# Mutating a nanobody against a Leptolyngbya metal-sensing repressor

The target was a metal-sensing transcriptional repressor from an unclassified Leptolyngbya, possibly a single domain of it.

Target sequence: MKTPPTPHCPDHQRRLRAVVKRLVIELGHLEHSLADGLQDANIRAAATGLDTAIDCLNEHLANCRDRAAHRAA

Starting nanobody, numbered sequentially like the target: QVQLQESGGGLVQAGGSLRLSCAASEHIPGYKSMGWFRQAPGKEREFVAAIRWVFGLQYYADSVKGRFTISRDNAKRTQYLQMSSLKPEDTAVYYCAASTGPVVSTSADEYDYWGQGTQVTVSS

This is the structural model for those sequences.
């Protein structure tokens, strides 16, 4: 039985980085739709939500790097 | 007070190239994207290009796709607009802008910081 990864496990961090990459791509798709004149409030709200989610994940990943750098020092 | 400063404008013959630069005088808290707008005499300011600061995603007006390239150097707080295959209709004052909005926009109203502009003139 495989134990679940911990927040500081290299496999967990790799999975989250992959999630961020996918979200950035989708944010770009929504932004191109808005740029093409599709000024829909729900599409704008969805893009804003993706931006917020990306920020949260990047902050988490930055904290993981800080803990790893501190431990190595 | 944050200031944006454009440079690199000038006179160039059609088919030529120019590179515009835009540097921020200091870090802009919470900015998410930077862009370029242009305004020709008697016309409204129009979107040219934008770049997501952290992710580097690039956006272009249809009129410049394939000819212009936007890029940035986060360490220098500088963005660049490489203009190639220039046409007389590209003649305008080019403005650098920065936005703290969560979504990249082609509307000038969504940009909070502006430079003074740099003239680009393309002769036939």
């Amino acid at each position: 039985m495989k134990t679940p990864p911990t927040p500081h496990c290299p496999d967990h961090q790799r999975r989250l980085r992959a999630v961020v990459k996918r979200l950035v791509i989708e944010l770009g798709h929504l932004e191109h739709s808005l740029a093409d004149g599709l000024q829909d409030a729900n599409i704008r709200a969805a893009a804003t939500g993706l931006d917020t989610a990306i920020d949260c994940l990047n902050e988490h990943l930055a904290n993981c790097r800080d803990r790893a750098a501190h431990r190595a020092a | 007070q944050v200031q944006l400063q454009e440079s690199g404008g000038g006179l160039v013959q059609a088919g030529g190239s120019l590179r515009l630069s835009c540097a921020a005088s200091e870090h802009i808290p919470g900015y998410k994207s930077m862009g370029w707008f242009r305004q020709a005499p008697g016309k409204e300011r129009e979107f040219v290009a934008a770049i997501r600061w952290v992710f580097g995603l690039q956006y272009y007006a249809d009129s410049v796709k394939g000819r212009f390239t936007i890029s940035r150097d986060n360490a220098k707080r500088t963005q660049y607009l490489q203009m190639s295959s220039l046409k007389p209709e590209d003649t305008a004052v080019y403005y650098c802008a920065a936005s703290t909005g969560p979504v990249v926009s082609t509307s000038a109203d969504e940009y909070d910081y502006w430079g003074q502009g740099t003239q680009v003139t393309v002769s036939s």

All structures and binding effects described here were computed, and none was measured.

## Q58M and P102R

Pairing Q58M with P102R gave a large predicted gain. In the nanobody's CDR3, Pro102 had rested against the target's Thr48 and Asp51. Arg102 kept those contacts, reached Thr52 and formed salt bridges with Asp51 and Asp55, an acidic pair well suited to a long, positive side chain.

In CDR2, Gln58 had only grazed the target's His32, whereas Met58 made a backbone hydrogen bond to it. The nanobody's Glu110 also gained a salt bridge with target Arg44, while its Val103 lost contact with target Glu31. Neither mutation could take sole credit, and both entered the reference, the best design so far.

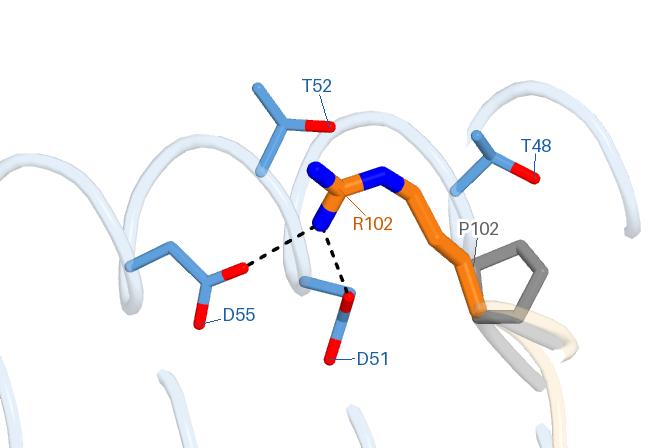
P102R beside target Thr48, Asp51, Thr52 and Asp55, with the old side chain gray, the new one orange and target residues blue. Each close-up shows one of several predicted models, with close polar atoms joined by dashes; only those that persist from model to model count as bonds in the text.

## K32Q and V104W

This variant, K32Q with V104W, was far inferior by the score and had no reliable pose. Lys32 in CDR1 had formed salt bridges with the target's Asp51 and Asp55, which neutral glutamine cannot do. Val104 in CDR3 had lain against target Glu31 and hydrogen-bonded to it through the backbone, where tryptophan may have been too bulky. Either mutation could have been responsible.

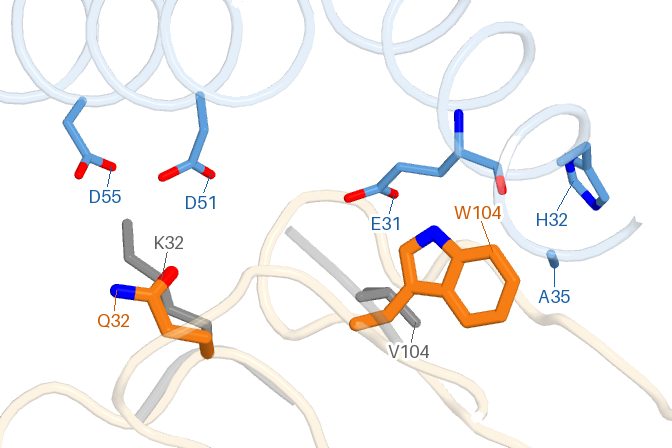
K32Q and V104W laid onto the earlier pose, with target Glu31, His32, Ala35, Asp51 and Asp55.

## V104I

On its own, V104I produced a large predicted loss. Isoleucine, one carbon larger than valine, preserved both the backbone hydrogen bond and the packing with target Glu31, and the nanobody's Tyr59 even gained contact with target Ala35. The contacts did not explain the drop.

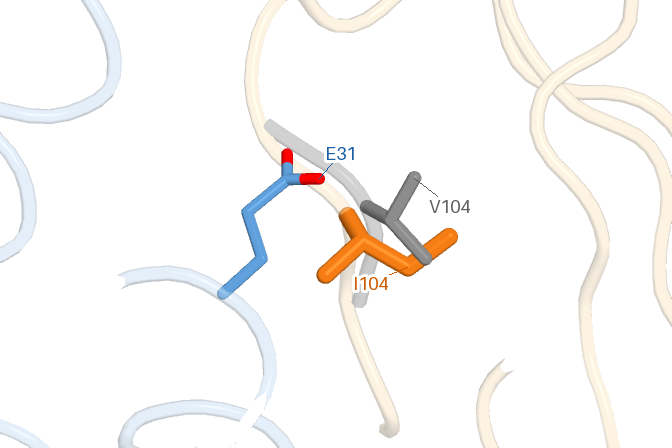
V104I next to target Glu31.

## Y31L, V103Y and V104I

Together, Y31L, V103Y and V104I were superior by the score. Position 31 in CDR1 had no consistent target contact as either residue, and Ile104 held Glu31 as valine had. The clearest change was at CDR3 position 103: valine had touched the target's Ala47 and Thr48, while tyrosine lay against Leu34 and Arg44. An aromatic ring suits both leucine and the long arm of arginine, although this mutation was not isolated.

The nanobody's Tyr59 gained target Ala35, and framework Lys65 formed a salt bridge with target Asp36. The Arg102 contact with Thr52 and the Glu110 bridge to Arg44 disappeared. All three mutations joined the reference.

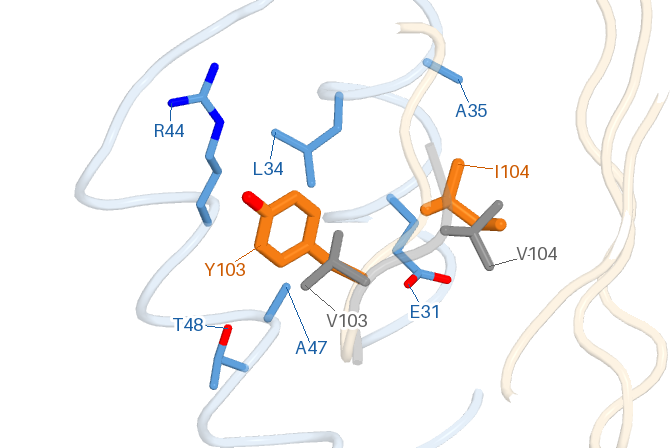
V103Y and V104I among target Glu31, Leu34, Ala35, Arg44, Ala47 and Thr48.

## R102T

A large predicted loss followed R102T, and the model could not place the nanobody with confidence. Threonine is short and uncharged, so it could not replace arginine's salt bridges to the target's Asp51 and Asp55, a likely cause of the decline.

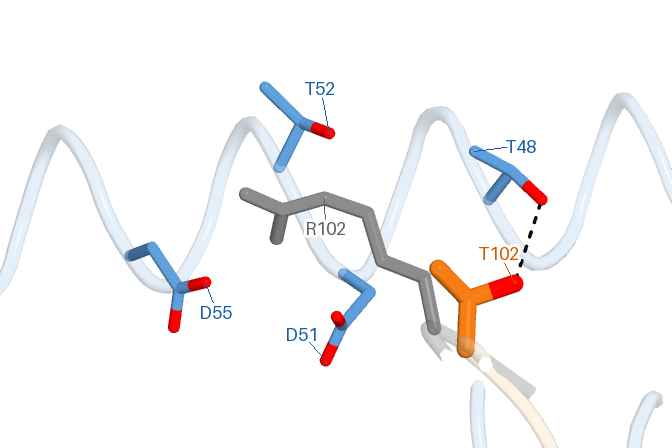
R102T with target Thr48, Asp51, Thr52 and Asp55.

## R102E

R102E was far inferior by the score, with no dependable pose. Glutamate would put a negative charge where arginine had paired with two target aspartates, presumably turning attraction into repulsion.

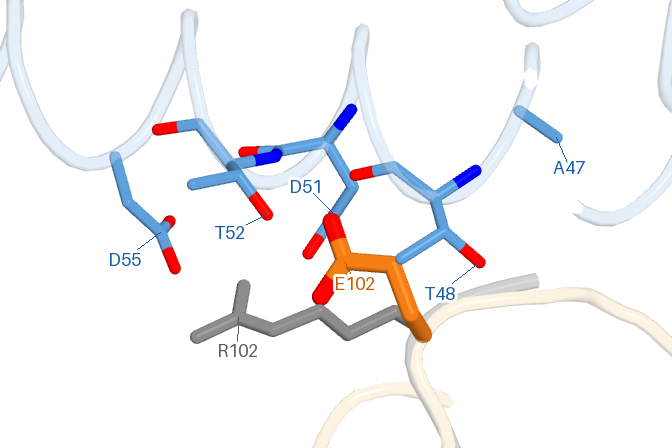
R102E laid onto the earlier pose, near target Ala47, Thr48, Asp51, Thr52 and Asp55.

## F55G and R102K

Combining F55G and R102K brought a large predicted loss and an uncertain pose. Phe55 in CDR2 had covered a hydrophobic patch formed by the target's Val24, Leu27 and Ile54, and glycine has no side chain to do that. Lys102 retained a positive charge but lacked arginine's broad hydrogen-bonding tip. The two effects could not be separated.

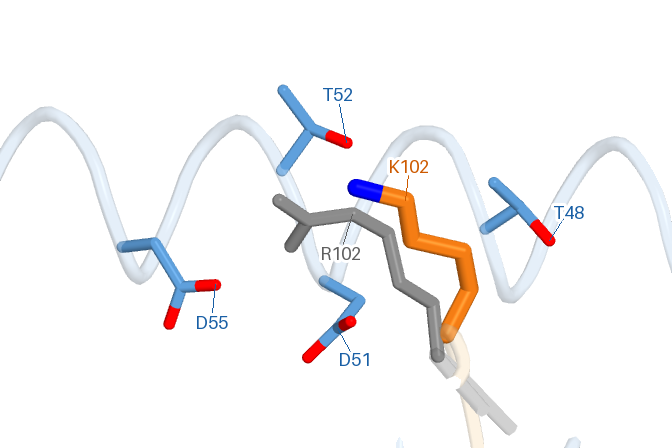
R102K facing target Thr48, Asp51, Thr52 and Asp55.

## F55Y

F55Y yielded a predicted gain and became part of the reference. Tyrosine kept the ring against the target's Val24 and Ile54, while the Leu27 contact dropped away. An aromatic side chain appeared to suit this patch, but the added hydroxyl made no identified hydrogen bond, leaving the improvement unexplained.

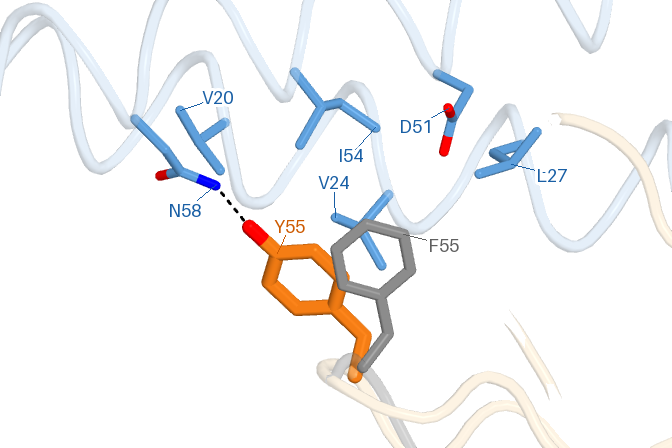
F55Y with target Val20, Val24, Leu27, Asp51, Ile54 and Asn58.

## R52L

With R52L, the design was far inferior by the score and lacked a trustworthy pose. Arg52 in CDR2 had linked the target's Glu31 and Asp51 through salt bridges. Leucine would leave a hydrophobic group between those acids, probably depriving both of an important partner.

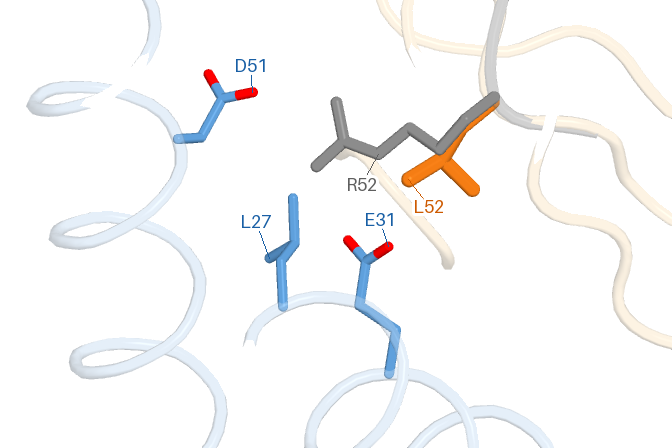
R52L laid onto the earlier pose, beside target Leu27, Glu31 and Asp51.

## Y55L, M58Y and Y59I

The CDR2 mutations Y55L, M58Y and Y59I caused a large predicted loss, and no convincing pose emerged. Leu55 removed the ring that had covered target Val24 and Ile54, while Tyr58 added bulk where methionine had only brushed His32. Ile59 could not reproduce tyrosine's side-chain hydrogen bonding at target Glu31 and would reshape the packing against Glu31, His32 and Ala35. Losing two aromatic contacts was a plausible cause, though no single mutation could be blamed.

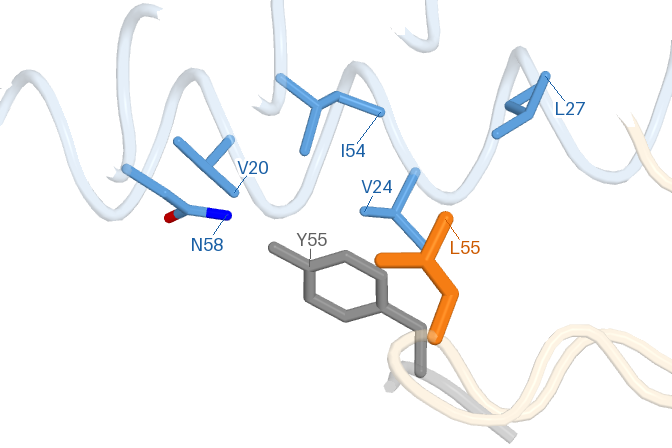
Y55L laid onto the earlier pose, with target Val20, Val24, Leu27, Ile54 and Asn58.

## Y59H

Y59H came out far inferior by the score. Histidine kept tyrosine's packing on the target's Glu31 and His32 and hydrogen-bonded to both, but touched Gly28 in place of Ala35. Elsewhere, the nanobody's Tyr55 gained target Val20 and its Tyr103 gained Glu31 and Ala47, while Lys32 stopped packing against Asp51. The smaller ring may have fitted less well, but these contacts did not account for so large a drop.

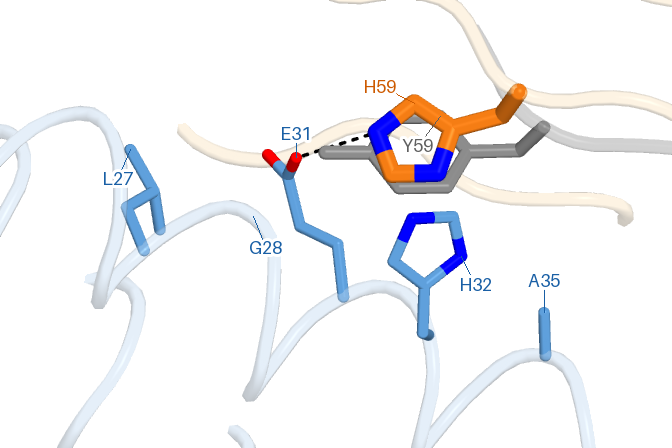
Y59H among target Leu27, Gly28, Glu31, His32 and Ala35.

## R102I

For R102I, the result was a large predicted loss without a settled pose. Isoleucine offered hydrophobic bulk where arginine had touched target Thr48, but no charge for Asp51 and Asp55. As with threonine and glutamate, the missing salt bridges were the likely problem.

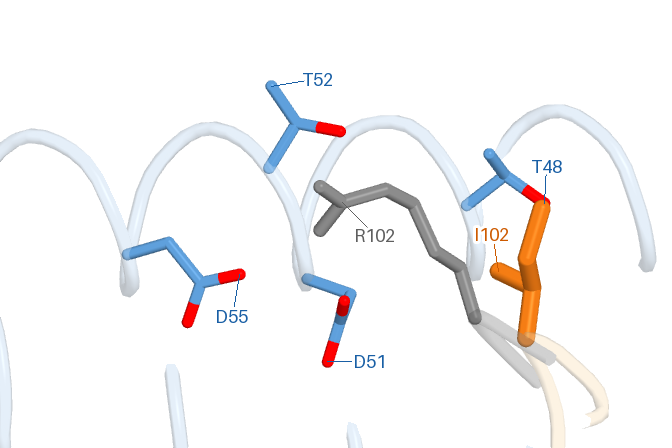
R102I beside target Thr48, Asp51, Thr52 and Asp55.

## Y55F and Y103G

Y55F plus Y103G was far inferior by the score, and its pose was unreliable. Phenylalanine still offered a ring for target Val24 and Ile54 and had supported a pose earlier. Gly103 was therefore the stronger suspect, since it removed the side chain lying on target Leu34 and Arg44 and may have loosened CDR3.

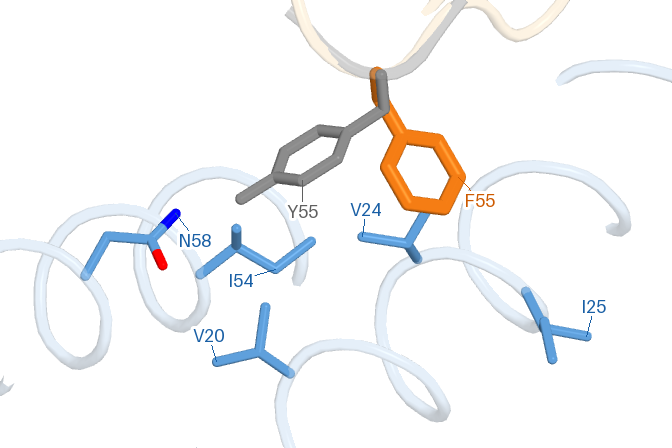
Y55F laid onto the earlier pose, near target Val20, Val24, Ile25, Ile54 and Asn58.

## R52H, Y103F and I104V

A large predicted loss accompanied R52H, Y103F and I104V, with no confident placement of the nanobody. Histidine is shorter than arginine and mostly neutral, making it a poor bridge between target Glu31 and Asp51. Phe103 retained a ring for Leu34 and Arg44, and Val104 restored a residue that had already paired with Glu31. R52H thus seemed the likeliest cause, without being isolated.

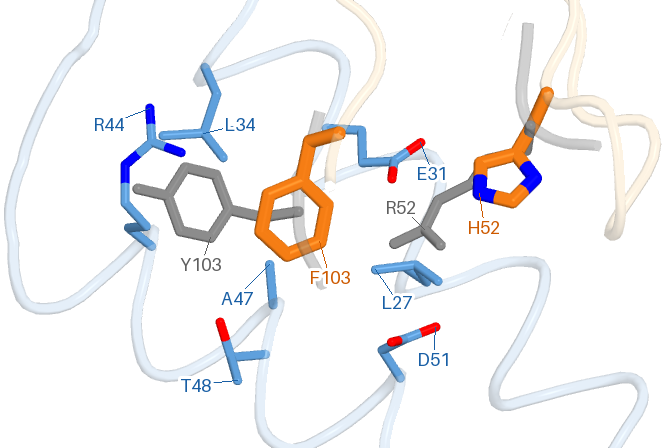
Y103F and R52H with target Leu27, Glu31, Leu34, Arg44, Ala47, Thr48 and Asp51.

## Y55F and R102I

The variant carrying Y55F and R102I was far inferior by the score and had no clear pose. Phe55 gave up only the hydroxyl of the ring on target Val24 and Ile54, whereas Ile102 gave up the charge facing Asp51 and Asp55. R102I alone had produced a similar outcome, so it was probably sufficient here.

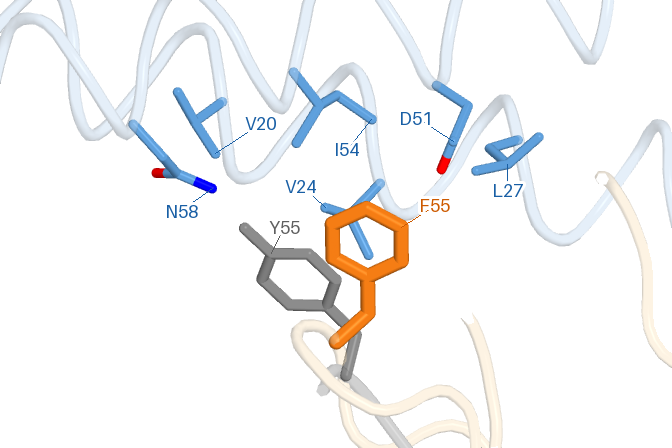
Y55F beside target Val20, Val24, Leu27, Asp51, Ile54 and Asn58.

## Y55E, Y59I and R102K

Introducing Y55E, Y59I and R102K led to a large predicted loss and a doubtful pose. Glu55 offered a charge to the target's hydrophobic Val24 and Ile54, Ile59 removed the tyrosine bonded to Glu31, and Lys102 shortened the side chain reaching Asp51 and Asp55. With so much changed, lysine's own suitability remained unknown.

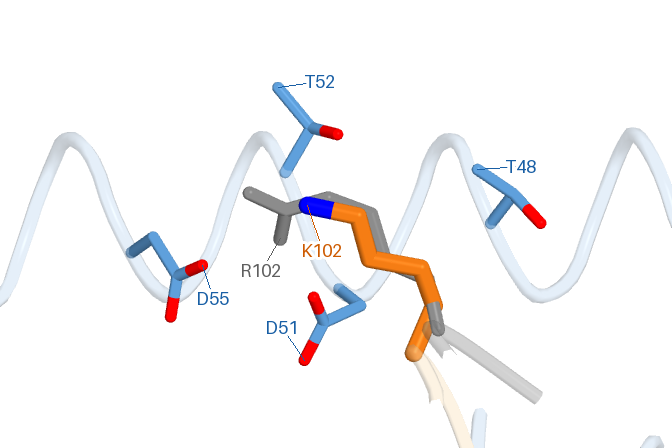
R102K near target Thr48, Asp51, Thr52 and Asp55.

## Y103R

By the score, Y103R was far inferior. Arginine still lay against the target's Arg44, but lost tyrosine's contact with Leu34 and brought two positive charges close together. Repulsion and reduced hydrophobic packing probably both contributed.

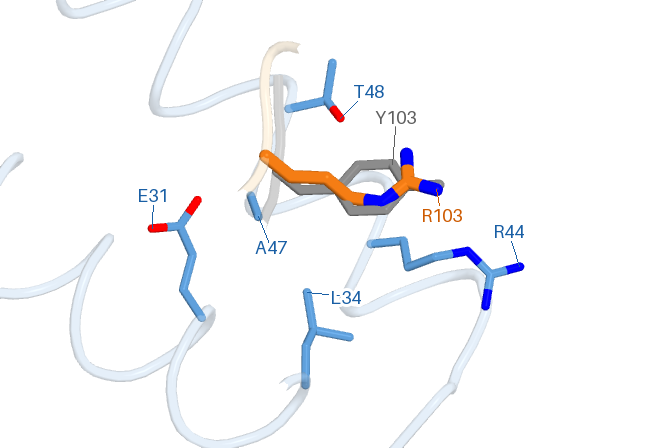
Y103R with target Glu31, Leu34, Arg44, Ala47 and Thr48.

## I104V

I104V left the score essentially unchanged, so the reference kept isoleucine. Valine maintained the packing and backbone hydrogen bond with target Glu31, although the nanobody's Tyr59 lost Ala35. Since V104I had earlier been a large predicted loss, the preference here apparently depended on the surrounding sequence.

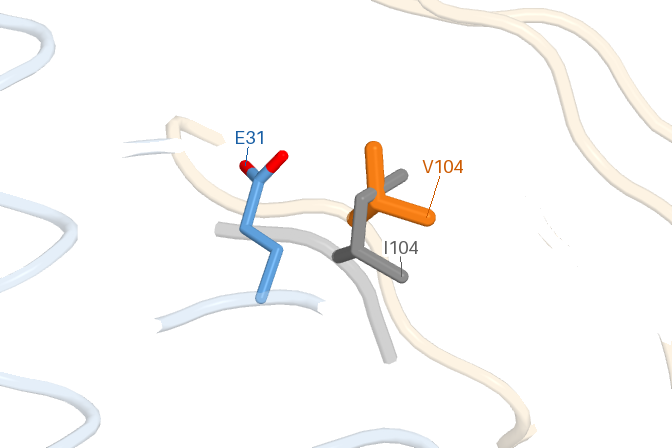
I104V next to target Glu31.

## The resulting design and what the target wants

The best design carried Y31L, F55Y, Q58M, P102R, V103Y and V104I. It was far superior to the start by the score, with a confidently predicted interface.

Final sequence: QVQLQESGGGLVQAGGSLRLSCAASEHIPGLKSMGWFRQAPGKEREFVAAIRWVYGLMYYADSVKGRFTISRDNAKRTQYLQMSSLKPEDTAVYYCAASTGRYISTSADEYDYWGQGTQVTVSS

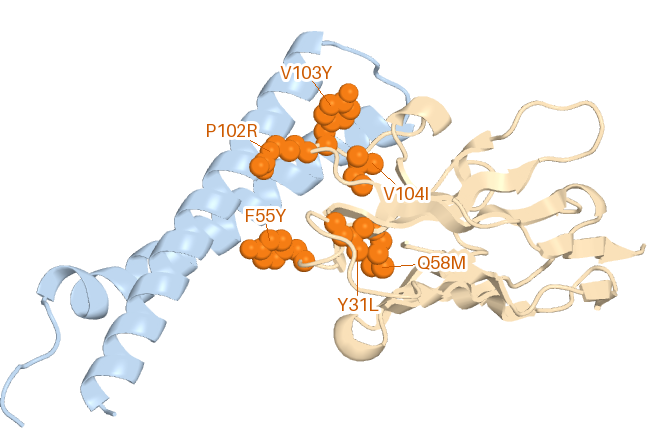
The final complex, with the target pale blue, the nanobody pale orange and side chains that differ from the start as orange spheres.

The predictions favored positive side chains facing the target's acidic Glu31, Asp51 and Asp55. Nanobody Arg52 and Arg102 had the clearest support, with Lys32 adding salt bridges to the same aspartates. At the framework, Lys65 paired with target Asp36, although nanobody Asp62 sat near that same negative charge.

Around this charged core, they favored tyrosines: Tyr55 on target Val24 and Ile54, Tyr59 on Glu31, His32 and Ala35, and Tyr103 on Leu34 and Arg44. Position 104 bonded to Glu31 through its backbone and accepted valine or isoleucine in the final context. The nanobody's Leu57 and Thr106 added packing but were never varied.

The predictions argued against neutral or acidic replacements for the two arginines, histidine at 59, and a positive charge at 103 beside target Arg44. Removing the ring at 55 or 103 and placing tryptophan at 104 also looked unfavorable, though these were tested only alongside other changes or a new charge.